# Nanobody variants against small ribosomal subunit protein uS8

Target, small ribosomal subunit protein uS8: MVMTDPIADYLTRIRNANMAKHDSVEIPASNIKKSISEILKREGFIRDYEVADDNKQGVIKVFLKYGPNGERVISGLKRISKPGLRNYVSAEDLPKVLNGLGIAIVSTSAGVITDKEARQKNVGGEVVAYVW

Starting nanobody, numbered sequentially along the chain: QWQLVESGGGLVQAGGSLRLSCTASGRIFSTDWMGWYRQTAGNEREWVAFILSGVLLRYADSVKGRFTISRDNAKNTVYLQMNSLKPEDTAVYYCARVRRGPDGLTYYVYWGQGTPVTVSS

All structures and outcomes described here are computed, and none has been measured in an experiment.

## CDR3 and its neighbours on the target

The first mutant changes binder Val98 to Leu in CDR3, and the result is a large predicted loss. Val98 rests against target Leu101, whereas the mutant cannot be placed on the target with confidence. Leucine is also hydrophobic but reaches farther, so it may not fit among the side chains that surround it here. The starting design remains the running best.

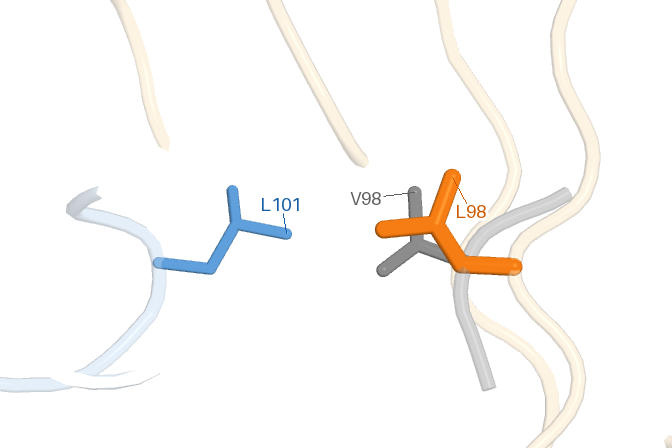
Binder Val98 to Leu beside target Leu101, with the old side chain in gray, the new one in orange and the target in blue. Throughout, dashed lines are the polar contacts of just the one model drawn; some don't hold up in repeat predictions, and the text doesn't count them.

Two CDR3 replacements, Arg100 to Pro and Thr106 to Phe, together give a predicted gain. Arg100 hydrogen bonds to the backbone of target Arg72 and Val73 and lies against Ser75, Leu98 and Trp132. Proline keeps only the hydrophobic partners, Leu98 and Trp132. Binder position 106 just grazes target Leu98 with either side chain. The binder also gives up the contacts of Leu52 with target Val73 and Ser53 with target Glu71, and the hydrogen bond from its Gly101 backbone to target Trp132.

Losing contacts does not explain a gain. Proline may stiffen the loop in a useful shape, but its effect cannot be separated from that of Phe106. Both replacements are carried forward.

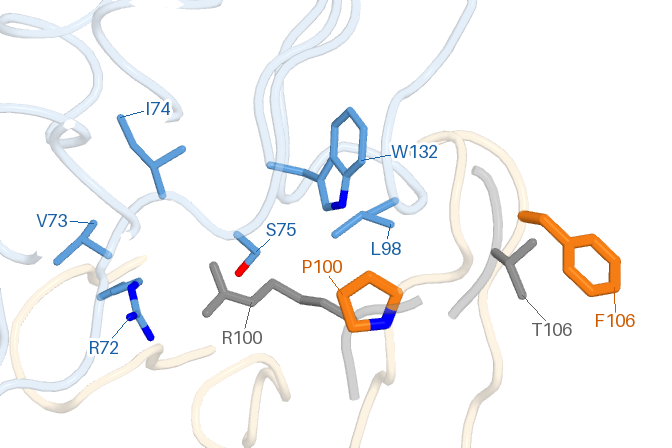
Binder Arg100 to Pro and Thr106 to Phe, with target Arg72, Val73, Ser75, Leu98 and Trp132.

Changing Ser53 to Trp in CDR2 along with Val98 to Trp in CDR3 brings a large predicted loss. Ser53 only skims the target loop around Glu71, while Trp53 settles against that glutamate. Trp98 keeps the valine's contact with target Leu101 and adds target Leu98 and Asn99. Elsewhere, binder Tyr37 gains a hydrogen bond to target Asn99, and binder Leu52 again meets target Val73. These added contacts do not account for the loss, though one or both bulky rings may strain the fit. Neither is kept.

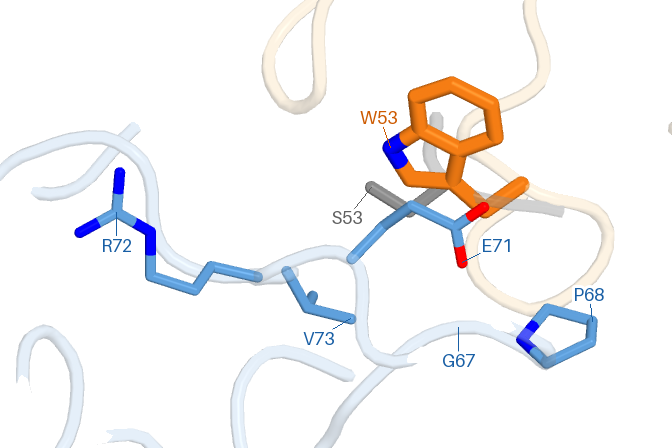
Binder Ser53 to Trp, with target Gly67, Pro68, Glu71, Arg72 and Val73.

## CDR1 and CDR2 along target Lys65 to Val73

Val55 to Gly, alone in CDR2, yields a predicted gain. The valine lies against target Lys65 and Gly67, and the glycine has no lasting contact with the target. Binder Trp33 now reaches target Leu98 and Trp132, while binder Val98 parts from target Leu101. Glycine allows backbone angles that a branched residue resists, so a relaxed CDR2 turn may let the nanobody sit differently. Gly55 joins the running best.

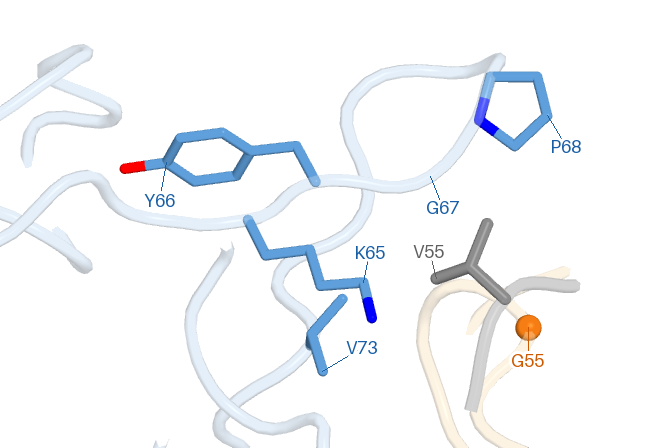
Binder Val55 to Gly, with target Lys65, Tyr66, Gly67, Pro68 and Val73.

The next mutant pairs Thr31 to Asn in CDR1 with Gly54 to Glu in CDR2, for a large predicted loss. Position 31 trades a faint contact with target Glu71 for equally faint ones with Arg72 and Ser75. Gly54 lies lightly along target Gly67, Glu71, Arg72 and Val73, but Glu54 only brushes Pro68.

Binder Trp33 leaves target Leu98 and Trp132, and binder Ser53 loses a hydrogen bond to the target Arg72 backbone. In exchange, binder Leu52 touches target Val73 and the Gly55 backbone bonds to target Lys65. A side chain at 54 may displace CDR2, although Asn31 could share the blame. The running best stands.

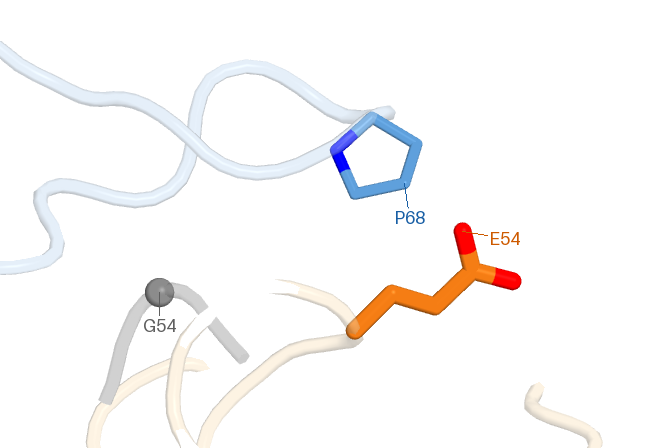
Binder Gly54 to Glu near target Pro68, with the old binder laid onto the new pose.

With Ser30 to Thr in CDR1, the prediction is essentially unchanged. Both small hydroxyl side chains rest against target Glu71, and the extra methyl group appears to add nothing. Ser30 stays.

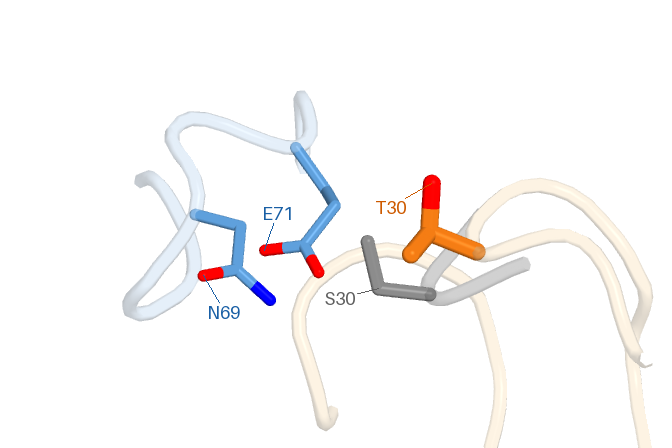
Binder Ser30 to Thr, with target Asn69 and Glu71.

## The side chains around target Leu101

Phe50 to Tyr in CDR2 causes a large predicted loss. Either ring sits against target Leu101, so the contacts alone give no reason. The only chemical difference is a hydroxyl, which may be crowded or buried without a partner in this hydrophobic spot. The running best keeps Phe50.

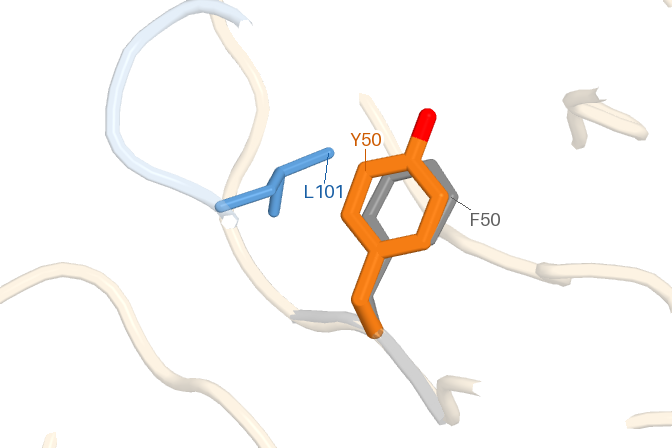
Binder Phe50 to Tyr beside target Leu101.

Combining Trp33 to Tyr in CDR1 with Val98 to Leu in CDR3 produces a predicted gain. Trp33 lies against target Leu98, Leu101 and Trp132; the tyrosine keeps the first of these and adds a hydrogen bond to target Ser75. At binder position 98, the valine has no stable contact and the leucine just reaches target Leu101.

The same leucine gives a large predicted loss in the starting design, so its surroundings seem to matter. Perhaps the smaller ring at 33 leaves it room, though the replacements at 55, 100 and 106 are also present now. Tyr33 and Leu98 enter the running best as a pair.

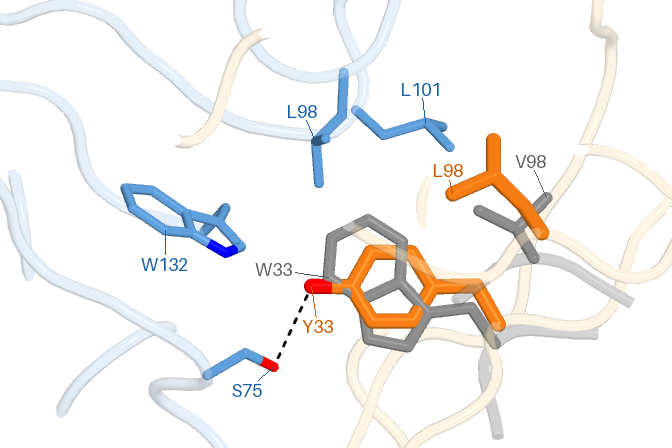
Binder Trp33 to Tyr and Val98 to Leu, with target Ser75, Leu98, Leu101 and Trp132.

Reverting Tyr33 to Trp while changing Gly54 to Glu leads to a large predicted loss. Binder position 33 exchanges its hydrogen bond to target Ser75 and its contact with target Leu98 for a contact with Leu101. Glu54 leans on target Pro68, away from the glycine's light contacts. Binder Leu52 shifts from target Leu101 to Val73, the Gly55 backbone bonds to target Lys65, and binder Leu98 meets target Leu98.

Binder Ser53 again loses its bond to the target Arg72 backbone. This echo of the earlier Glu54 mutant suggests that the glutamate moves CDR2, but crowding between binder Trp33 and Leu98 may contribute too. Both replacements are dropped.

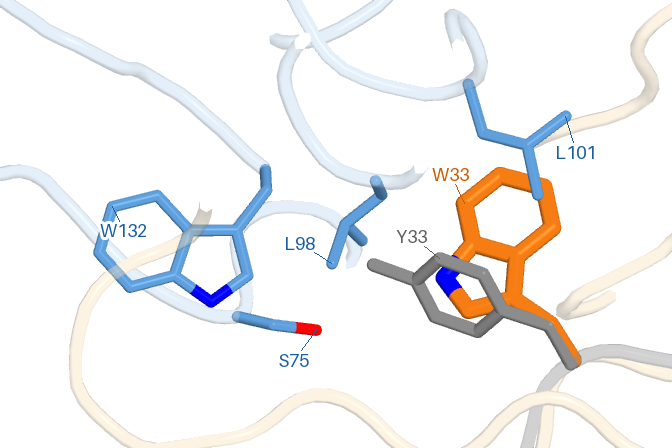
Binder Tyr33 to Trp, with target Ser75, Leu98, Leu101 and Trp132.

## Positions near target Glu71 and Leu98

Ser30 to Phe in CDR1 plus Phe106 to Asp in CDR3 is predicted to be about neutral. Position 30 still rests against target Glu71, and position 106 still only grazes target Leu98. Unless their effects cancel, such different side chains suggest that both positions are largely exposed to solvent. The running best is unchanged.

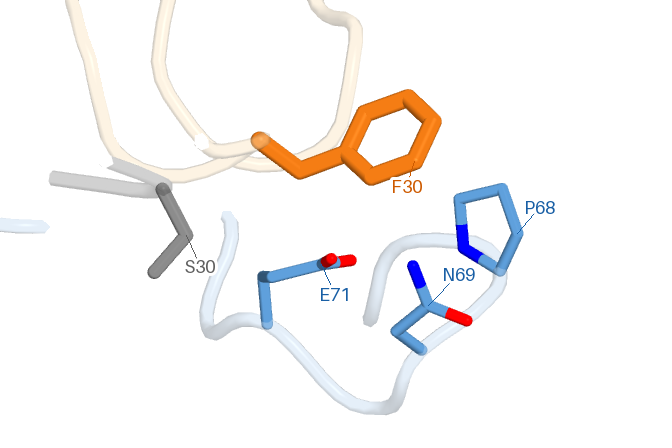
Binder Ser30 to Phe, with target Pro68, Asn69 and Glu71.

A mutant with Ser30 to Ile and Ser53 to Arg shows no appreciable predicted gain or loss. Ile30 keeps the contact with target Glu71. Arg53 preserves the serine's hydrogen bond to the target Arg72 backbone and adds packing against Arg72 and Ser75, but it also brings its positive charge close to that of Arg72. Repulsion may offset the added packing. Both serines remain in the running best.

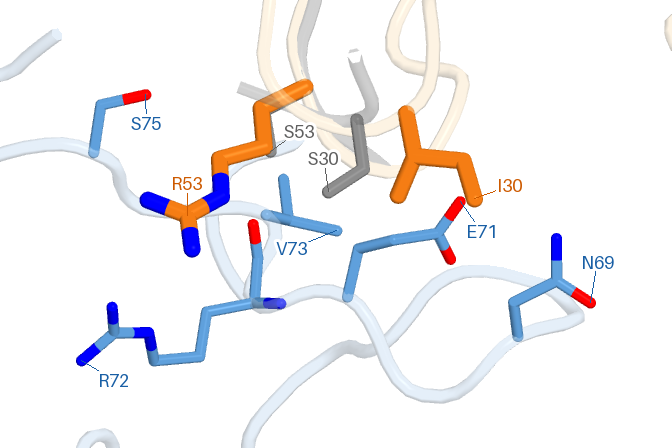
Binder Ser53 to Arg and Ser30 to Ile, with target Asn69, Glu71, Arg72, Val73 and Ser75.

## CDR2 between target Glu43 and Val73

Within CDR2, Gly54 to Lys and Leu56 to Phe amount to a large predicted loss. In the running best, Gly54 skims the target loop around Glu71, and Leu56 nestles against target Gly44, Phe45 and Val73. The mutant has no reliable placement from which to read new contacts. Both replacements add bulk, and either could keep the loop from seating. Neither is adopted.

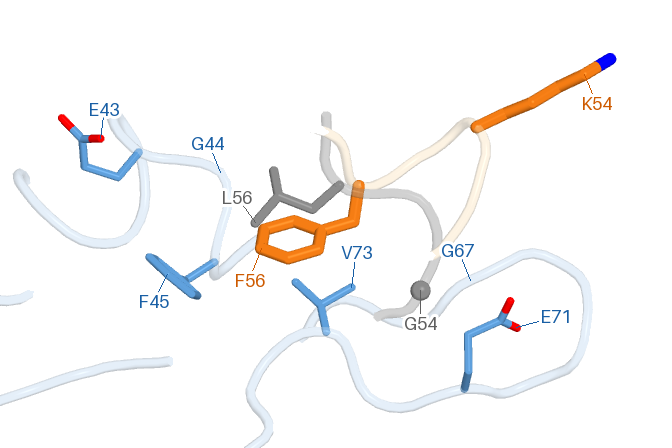
Binder Leu56 to Phe and Gly54 to Lys, with target Glu43, Gly44, Phe45, Gly67, Glu71 and Val73.

Gly54 to Ile with Arg58 to His, both in CDR2, also results in a large predicted loss. Arg58 forms a salt bridge with target Glu43, hydrogen bonds to the backbones of Glu43 and Leu101, and lies along Leu101. Where the mutant sits is uncertain. Histidine is shorter and mostly uncharged, so it probably cannot do the same work, and isoleucine may crowd the glycine's place. The running best keeps both original residues.

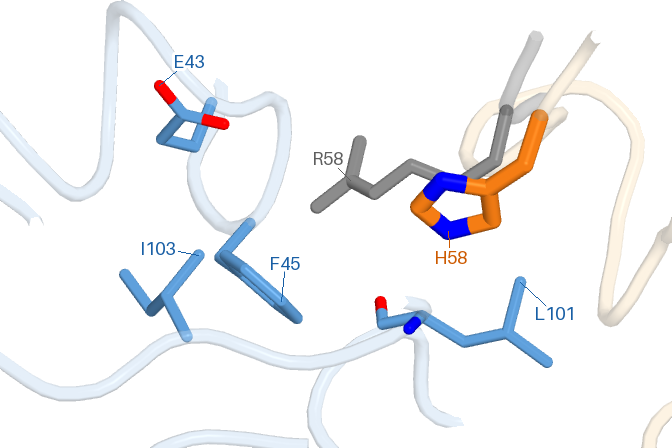
Binder Arg58 to His, with target Glu43, Phe45, Leu101 and Ile103.

Thr31 to Asn and Gly54 to Glu, now in a binder carrying Tyr33 and Leu98, again give a large predicted loss. Thr31 has no persistent target contact and Gly54 has only light ones, yet the mutant finds no dependable position on the target. This hints at a problem of loop shape or space, without isolating either replacement. The pair is set aside.

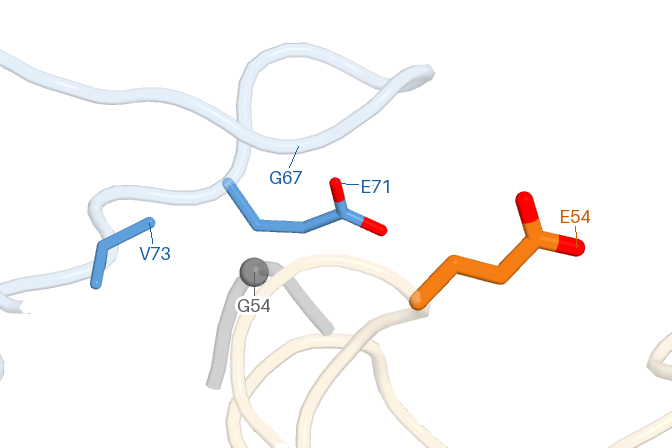
Binder Gly54 to Glu with target Gly67, Glu71 and Val73, the mutant laid onto the earlier design's pose.

Changing Gly54 to Arg together with Arg58 to Tyr comes out as a large predicted loss. Tyr58 retains only the packing against target Leu101. Arg54 leaves the glycine's neighbours, takes over the hydrogen bonds to the target Glu43 and Leu101 backbones, and lies against Gly44 and Phe45, but it does not restore the salt bridge.

Binder Tyr33 gains contact with target Leu101 and loses its bond to Ser75. Binder Ser53 moves its bond from the backbone of target Arg72 to that of Val73, and framework Trp47 stops packing against target Asn99. An arginine supplied from another position seems to pull the interface out of register. The running best holds.

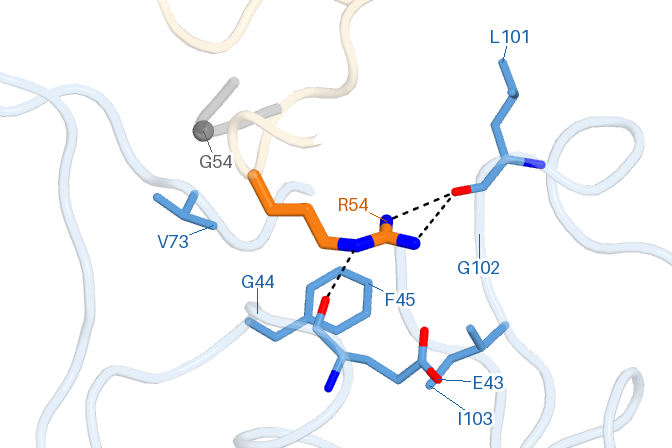
Binder Gly54 to Arg with target Glu43, Gly44, Phe45, Val73 and Leu101, the old binder laid onto the new pose.

## The whole interface

The best design overall carries Trp33 to Tyr, Val55 to Gly, Val98 to Leu, Arg100 to Pro and Thr106 to Phe. It represents a large predicted gain over the start, and its interface is modelled with confidence.

Final nanobody: QWQLVESGGGLVQAGGSLRLSCTASGRIFSTDYMGWYRQTAGNEREWVAFILSGGLLRYADSVKGRFTISRDNAKNTVYLQMNSLKPEDTAVYYCARLRPGPDGLFYYVYWGQGTPVTVSS

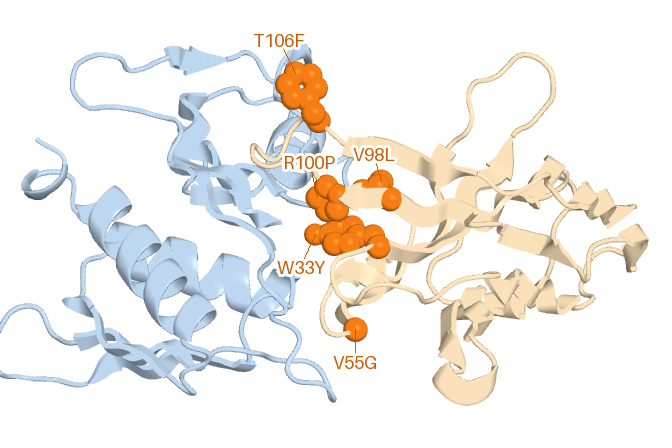
The final complex, with the target in pale blue, the binder in pale orange and the side chains that differ from the start as orange spheres.

The predictions favor a binder that surrounds the target loop from Leu98 to Leu101 with aromatic and aliphatic side chains. Binder Trp47, Phe50 and Leu52 cover target Leu101, and binder Tyr33, Pro100 and Tyr107 cover target Leu98. Binder Pro100 and Leu105 extend this surface to target Trp132 and Tyr130, respectively, while binder Leu56 fills the patch at target Gly44, Phe45 and Val73.

The favored polar partners are binder Arg58 for target Glu43, Asp61 for target Lys116, Tyr33 for target Ser75 and Tyr37 for target Asn99. Binder Trp47, Ser53, Arg58 and Gly104 add hydrogen bonds to the target backbone. Glycine is preferred to valine at binder position 55, while Tyr33 with Leu98, and Pro100 with Phe106, are supported only as pairs. Positions 30 and 106 appear to accept varied side chains.

The predictions disfavor tyrosine at binder position 50 and a residue larger than valine at 98 while Trp33 is present. They also disfavor every mutant that replaces Gly54 or Arg58, although neither is changed alone. Extra contacts are a poor guide on this target, where the predictions seem to reward a compact CDR2 and a close fit around target Leu101.